Interviewer: The target is the Stage 0 sporulation protein A homolog from Lachnospiraceae.

Target sequence: MSKEKNAAILLISDDKNIFDTVQTLLKDKWEVKQYKFSELGKDALQGDFIVIIDFDKERIDKEQLGAIIQIKGSFGNLIPVLAILPEKNPQDIFEVLKLGAFDYITRRELNRKLEIKVKEIIRWKWYENRNLQ

Starting minibinder: DYDEIDRLVSRVEALLDQLEDDDDDDDDDDRGEFIEHLRFKFHNFKEDFYDYKSEYPSGDDSTIEFLESYLENFQERVGRFLALLRR

Here is the predicted structure of the unmutated complex.
């Protein structure tokens, strides 16, 4: 479809099962590059990315949601970030949005909604750039 | 205190209603899909807001300020798109 872009997906996760799930869901349409949190900041990454950050409960408890700030500092404030949250929690949802994430998805929703959420980000960015300038 | 947020929600709803009424039914499927996306994004925001309000009846000042800023930005974005349709 003309509305879909071949943007690269940058997945940040320390969870192998999340890596495998996201790859299975997205690899047929998008290139998925996978990184652990410890690897952030080691490489200069260039290009059009959608960044998916997988937050488990342990990381939220220890470091809150600070990886969003780090990614936006590294790639710029306009980089679209999709946050994976371990569960639907109203406080965490508004915290990821306040930190500048484009949207969120819970781990339970990945199989059903991940591809839809990625397509929505692509369509939002494409249409907003075309129609609101 | 959520009074100002509730007022902003009503304003965005009114603008979205105008946007749907002014949408031309021509062959621009991309425009129609973007308008539908605006509606769904706002609807999901409202549901998340109502869940937050239910759990935190007083809310914290930082989150209240964010909700107001988010809604004001959303209102401005819808208003600019509506002005584009009317030209």
């Amino acid at each position: 479809m003309s509305k879909e872009k071949n943007a690269a997906i940058l997945l940040i996760s320390d969870d192998k099962n999340i890596f495998d799930t996201v790859q299975t869901l997205l690899k047929d349409k998008w290139e998925v590059k996978q990184y652990k949190f410890s690897e952030l900041g080691k490489d200069a990454l260039q290009g059009d990315f959608i960044v998916i950050i997988d937050f488990d409960k342990e990381r939220i408890d220890k470091e809150q949601l600070g990886a969003i700030i780090q990614i936006k500092g590294s790639f710029g404030n306009l980089i679209p970030v999709l946050a994976i949250l371990p569960e639907k929690n109203p406080q965490d949802i508004f915290e990821v949005l306040k930190l500048g994430a484009f949207d969120y998805i819970t781990r339970r929703e990945l199989n059903r909604k991940l591809e839809i959420k990625v397509k929505e980000i692509i369509r939002w960015k494409w249409y907003e750039n075309r129609n609101l300038q | 205190d959520y009074d100002e947020i509730d007022r902003l929600v009503s304003r965005v709803e009114a603008l979205l209603d105008q946007l749907e009424d002014d949408d031309d039914d021509d062959d621009d499927d991309d425009r129609g899909e973007f308008i539908e996306h605006l509606r769904f994004k706002f609807h999901n925001f409202k549901e998340d807001f109502y869940d937050y309000k239910s759990e935190y009846p007083s809310g914290d000042d930082s989150t209240i300020e964010f909700l107001e800023s988010y809604l004001e930005n959303f209102q401005e974005r819808v208003g600019r798109f509506l002005a584009l349709l009317r030209r």

All structures and binding outcomes here are computed, not measured.

The first trial is Y52K. The binder's Tyr52 rests against target Pro90, Gln91 and Phe94. True or false: the variant is predicted to bind less tightly than the starting design.

Designer: True, far less tightly, with no reliable placement on the target. Lysine probably cannot replace a broad ring against proline and phenylalanine.

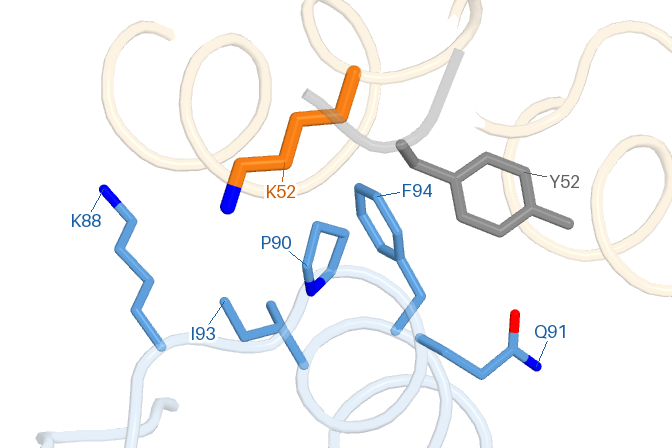
Y52K, overlaid on the earlier pose near target Pro90, Gln91 and Phe94, with the old side chain gray, the new orange and target residues blue. These views use one predicted model apiece and draw its polar contacts as dashes; the text follows the consensus of the predictions, so the two can differ.

Interviewer: Next is E33S+F45M+D60N+T63R. Phe45 contacts target Phe94, while Glu33 grazes target Arg123, Asp60 Gln91, and Thr63 Gln91, Phe94 and Lys98. Is predicted binding worse?

Designer: Yes, much worse, and the pose is uncertain. Losing the ring at 45 or putting arginine near target Lys98 could hurt, but no edit is isolated.

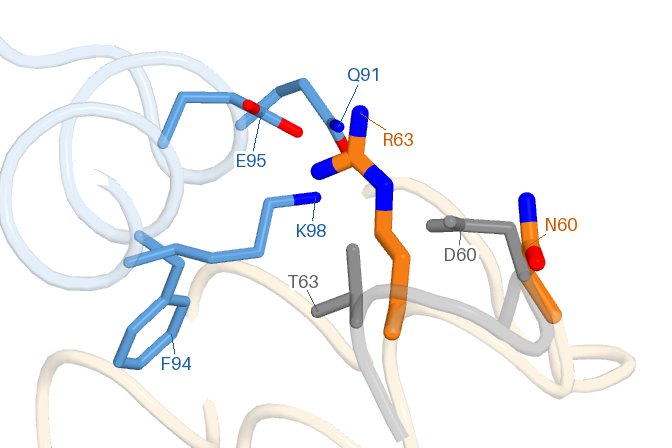
T63R and D60N, overlaid on the earlier pose near target Gln91, Phe94 and Lys98.

Interviewer: In F34L+F45L+F49I+Y52I, Phe34 starts against target Trp124 and Tyr127. Phe45 and Tyr52 meet target Phe94, which Phe49 brushes. Say whether this raises predicted binding.

Designer: It doesn't; it lowers it sharply, leaving no dependable pose. The replacements are all hydrophobic, so shape and size may matter as well as greasiness.

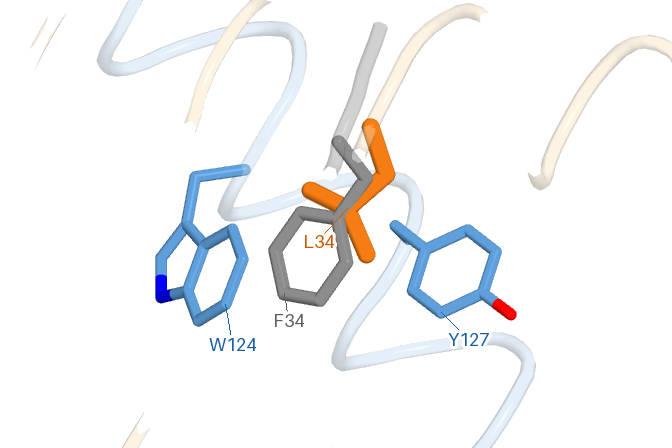
F34L beside target Trp124 and Tyr127.

Interviewer: F66E changes a ring lying against target Leu97 and Lys98. True or false: modelled binding weakens.

Designer: True, greatly, and the binder has no convincing placement. Despite the nearby lysine, a negative charge may be costly at the edge of this hydrophobic patch.

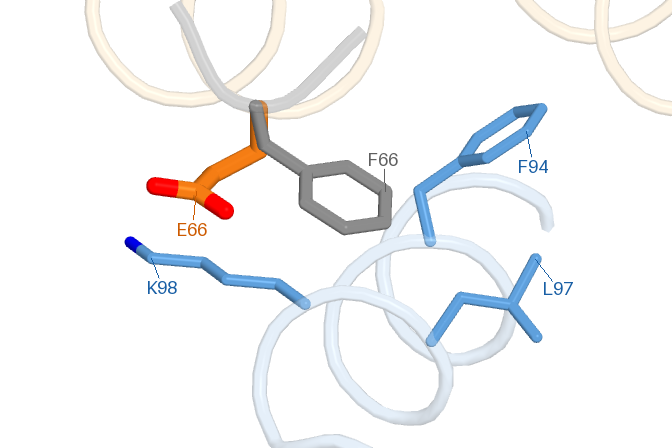
F66E beside target Phe94, Leu97 and Lys98.

Interviewer: In R77K+L84H, Arg77 starts with a salt bridge to target Glu128, and Leu84 skims target Asn131. Is predicted binding worse?

Designer: No, it is better, and both edits carry forward. Lys77 keeps the bridge and meets target Trp124, His84 hydrogen-bonds to target Asn131, and the binder's Arg80 reaches target Leu132. Histidine plausibly suits the polar partner, though either edit could be responsible.

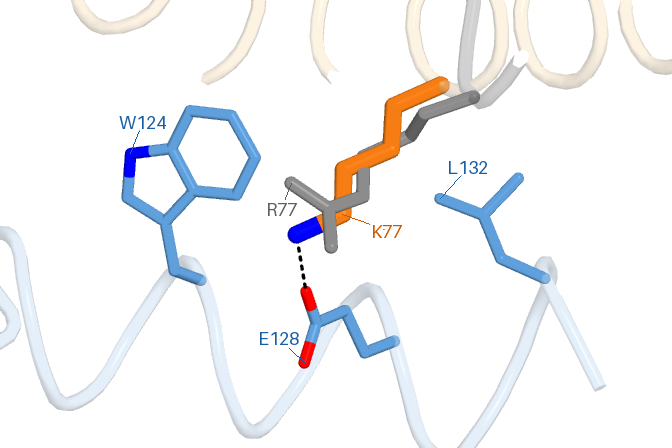
R77K beside target Trp124, Glu128 and Leu132.

Interviewer: D51P replaces a residue in light contact with target Lys88 and Pro90. Say whether it raises predicted binding over the best design so far.

Designer: It doesn't; binding falls steeply and the pose becomes unreliable. Proline lacks the backbone hydrogen a helix needs, so it probably distorts the binder's second helix beside Tyr52.

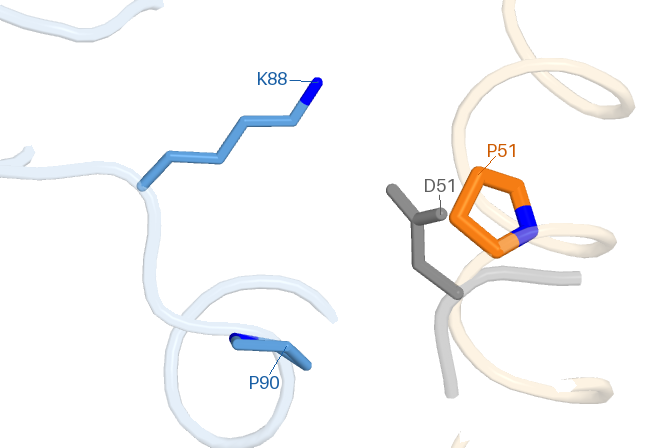
D51P beside target Lys88 and Pro90.

Interviewer: F66N returns to the ring against target Leu97 and Lys98. True or false: predicted binding is weaker.

Designer: False; it is stronger, and the edit stays. Asn66 sits against target Phe94 and Lys98. The binder's His37 gains target Phe102, while its Ser62 loses a hydrogen bond to Lys98. The ring is evidently dispensable, and a small neutral amide may fit where charged glutamate does not.

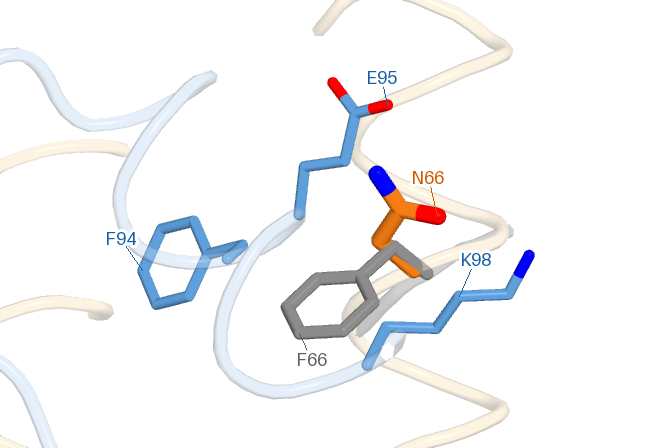
F66N beside target Phe94, Glu95 and Lys98, with the old binder overlaid on the new pose.

Interviewer: K41L replaces a lysine that hydrogen-bonds to the backbone of target Phe102. Is this expected to bind worse than the best design so far?

Designer: Yes, it is. Leu41 touches target Phe102, Asp103 and Trp124, but its side chain cannot donate a hydrogen bond. The binder's His37 also loses its bond to target Glu120. The added packing apparently does not repay those losses.

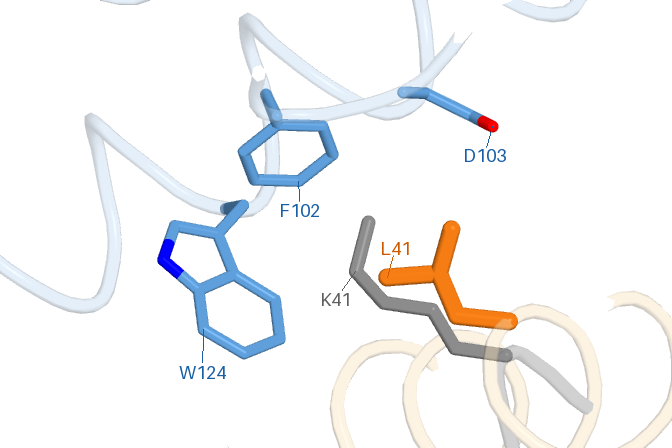
K41L beside target Phe102, Asp103 and Trp124.

Interviewer: Now D48A. Asp48 forms a salt bridge with target Lys88, hydrogen-bonds to Tyr104 and touches Ile93 and Phe94. Say whether predicted binding rises.

Designer: It doesn't; it drops a long way, with no trustworthy pose. Alanine can make neither polar interaction, which suggests that the carboxylate anchors this end of the interface.

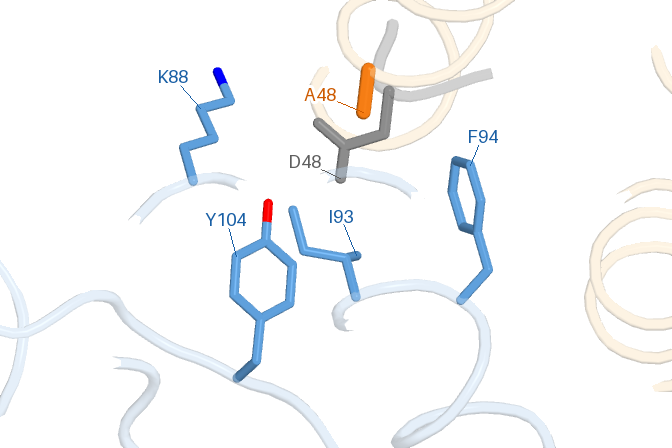
D48A beside target Lys88, Ile93, Phe94 and Tyr104.

Interviewer: In Y56F+D60I+Y70H+R80I, Tyr70 starts against target Leu97. Tyr56 and Asp60 graze target Gln91, and Arg80 grazes Leu132. True or false: computed binding weakens.

Designer: True, by a wide margin. Each replacement keeps roughly the same contacts. Histidine may cover the leucine less well, but the contacts don't explain so large a fall.

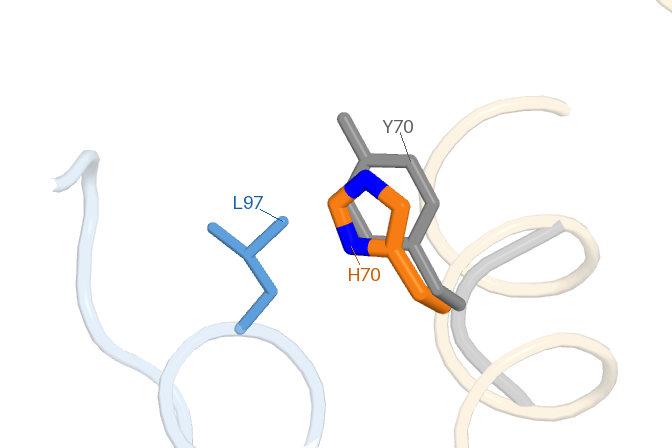
Y70H beside target Leu97.

Interviewer: L67I alters a residue touching target Phe94. Is the variant a worse binder in the prediction?

Designer: No, a better one, and it becomes the best design so far. Ile67 still meets Phe94, and the binder's Phe45 now also reaches target Leu97. The different branching may help this hydrophobic cluster settle.

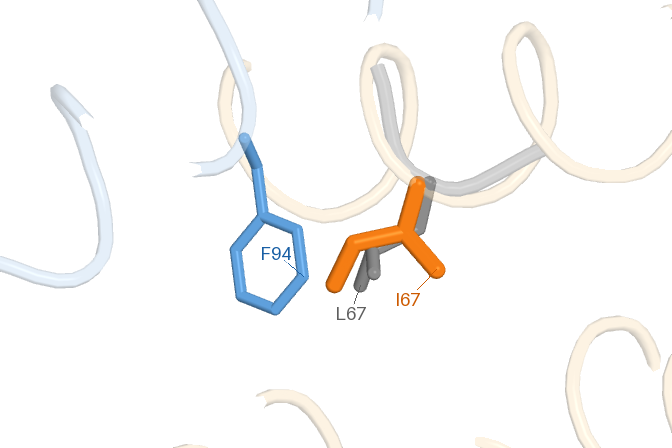
L67I beside target Phe94.

Interviewer: F45R replaces that ring against target Phe94 and Leu97. Say whether it raises modelled binding.

Designer: It doesn't; it lowers it greatly. Arg45 forms a salt bridge with target Asp103 but gives up both hydrophobic contacts. Covering that patch seems to be worth more than the new charge pair.

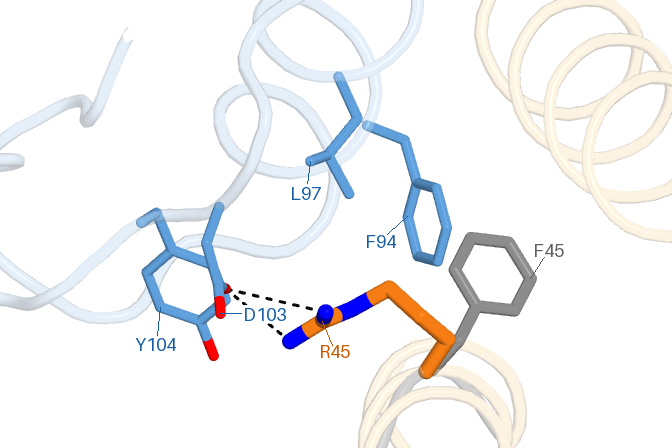
F45R beside target Phe94, Leu97, Asp103 and Tyr104.

Interviewer: R31Q changes an arginine that just brushes target Tyr127. True or false: predicted binding is less tight.

Designer: False; it is roughly equal, and Arg31 stays. Gln31 makes the same glancing contact, so the charge probably contributes little.

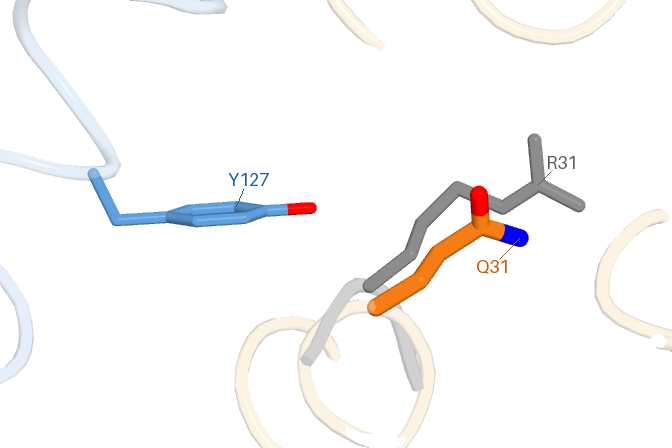
R31Q beside target Tyr127.

Interviewer: Y56S changes a loop residue skimming target Pro90 and Gln91. Is expected binding worse?

Designer: No, about the same, and the edit is not kept. Ser56 has no lasting contact with the target, so this peripheral ring appears unnecessary.

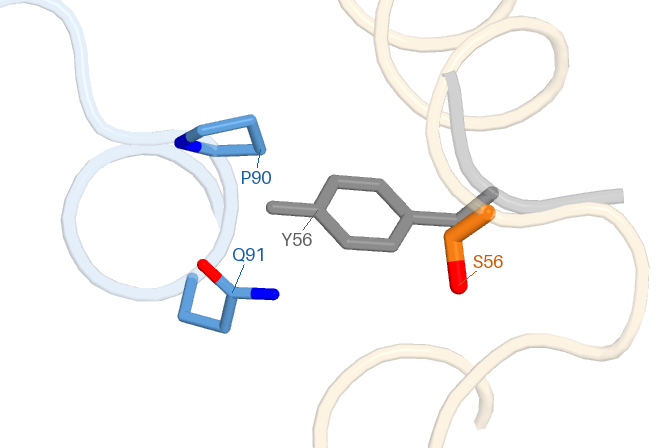
Y56S beside target Pro90 and Gln91.

Interviewer: Next is H37I+N44D. His37 lies against target Phe102, Glu120 and Trp124 and hydrogen-bonds to Glu120, while Asn44 has no consistent partner. Say whether predicted binding rises.

Designer: It doesn't; it is flat, so neither edit is kept. Ile37 touches target Glu120, Arg123 and Trp124 without the hydrogen bond. Asp44 pairs with target Lys117 but approaches the like-charged Asp103. Gains and losses may cancel.

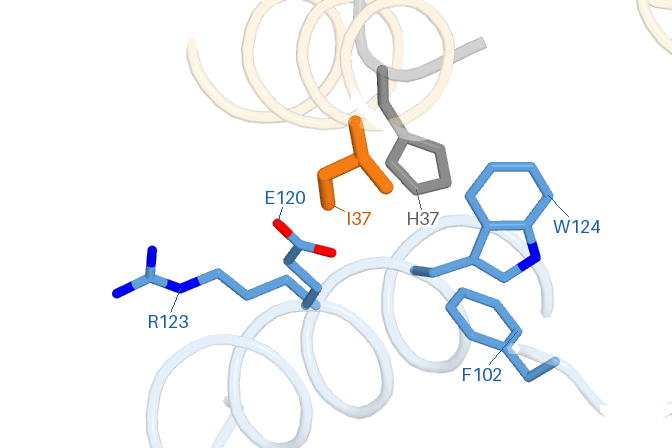
H37I beside target Phe102, Glu120, Arg123 and Trp124.

Interviewer: In D30E+D48G+Y52W+Y56F, Asp30 starts against target Arg123 and Tyr127, and Asp48 bonds to target Lys88 and Tyr104. Tyr52 covers target Pro90 and Phe94, and Tyr56 grazes Pro90 and Gln91. True or false: modelled binding weakens.

Designer: True, severely, and no pose is dependable. Given D48A, losing the carboxylate could be enough, and glycine also tends to loosen helices. Tryptophan at 52 cannot be judged separately.

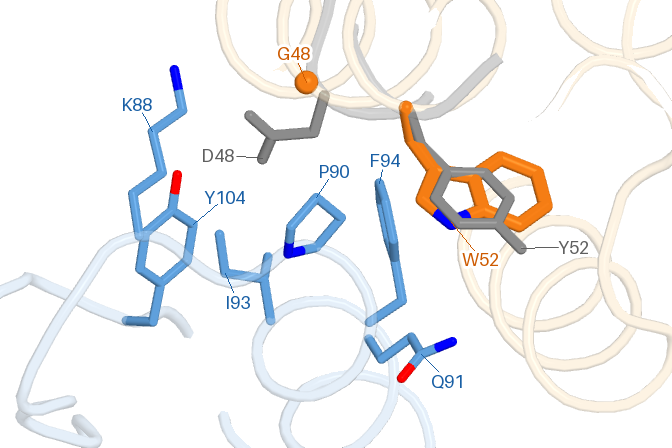
D48G and Y52W beside target Lys88, Pro90, Phe94 and Tyr104.

Interviewer: Now F34A+Y56H+N73M+R80K. Phe34 contacts target Trp124, Tyr127, Glu128 and Leu132, and Tyr56 brushes Pro90 and Gln91. Asn73 has no regular partner, and Arg80 hydrogen-bonds to the backbone of target Leu132. Is predicted binding worse?

Designer: No, it is better, and all four carry forward. Ala34 still meets target Trp124 and Tyr127, His56 grazes Gln91, Met73 lightly touches Leu97, Lys98 and Gly100, and Lys80 loses steady contact. The binder's Asp30 switches its salt bridge from target Arg123 to Lys3. A smaller residue at 34 may let the helix reseat, but no edit can take sole credit.

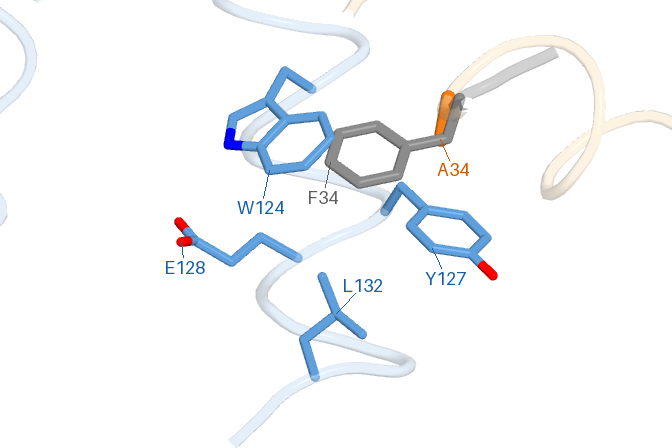
F34A beside target Trp124, Tyr127, Glu128 and Leu132.

Interviewer: In E33D+F40K+N44W+Y52S, Glu33 starts with salt bridges to target Lys3 and Arg123. Phe40 skims target Glu120, Asn44 skims Lys117, and Tyr52 covers Pro90 and Phe94. Say whether computed binding rises.

Designer: It doesn't; it falls far, and the placement is uncertain. Losing the ring at 52 is a likely cause, as with Y52K, though the other edits may contribute.

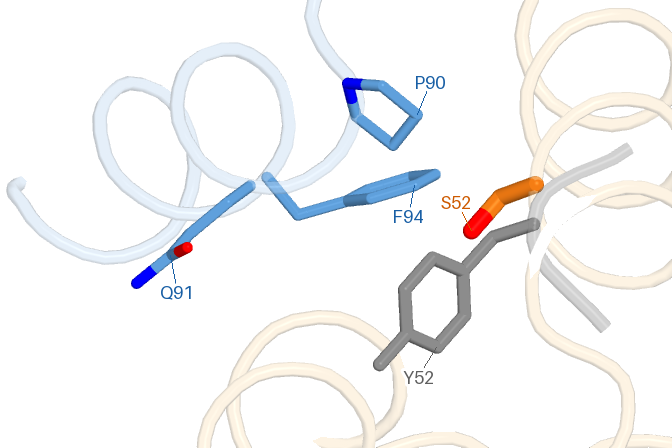
Y52S beside target Pro90, Gln91 and Phe94.

Interviewer: In D30V+Y52I, Asp30 starts paired with target Lys3 and touching Trp126 and Tyr127, and Tyr52 lies against target Pro90 and Phe94. True or false: predicted binding is weaker.

Designer: True, much weaker. Both replacements keep those packing partners, but Val30 cannot form the salt bridge, and the binder's Glu33 also loses target Lys3. The lost charge pairs, the smaller side chain at 52, or both may be responsible.

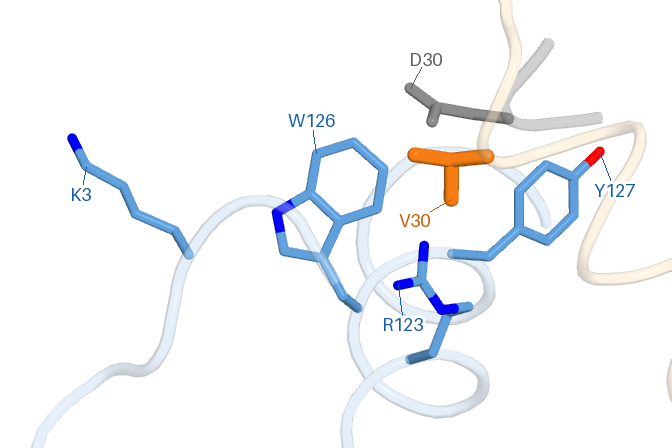
D30V beside target Lys3, Arg123, Trp126 and Tyr127.

Interviewer: Which design is best overall?

Designer: The one carrying F34A+Y56H+F66N+L67I+N73M+R77K+R80K+L84H. It is predicted to bind far better than the start, and its interface is modelled with confidence.

Final sequence: DYDEIDRLVSRVEALLDQLEDDDDDDDDDDRGEAIEHLRFKFHNFKEDFYDYKSEHPSGDDSTIENIESYLEMFQEKVGKFLAHLRR

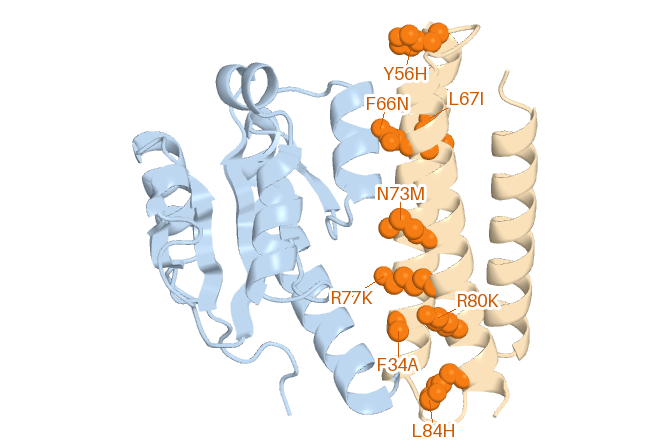
The final complex, with the target pale blue, the binder pale orange and side chains that differ from the start as orange spheres.

Interviewer: What does this target want from a binder?

Designer: The predictions favor a close hydrophobic fit around target Phe94, supplied by the binder's Phe45, Tyr52 and Ile67, with small, neutral Asn66 at the edge. They also favor two polar anchors: Asp48 for target Lys88 and Tyr104, and Lys41 for the backbone of target Phe102.

Around target Trp124 and Tyr127, a small residue at binder position 34 is compatible with good predicted binding. The best design also pairs acids at 30 and 33 with target Lys3 and Arg123, and places Lys77 and His84 against target Trp124 and Asn131, though those contributions are not isolated. Binder positions 31 and 56 look tolerant.

The predictions disfavor charge at 45, glutamate at 66, proline at 51 and removing either polar anchor. Every variant that replaces Tyr52 also fares far worse, although only lysine appears there as a lone edit.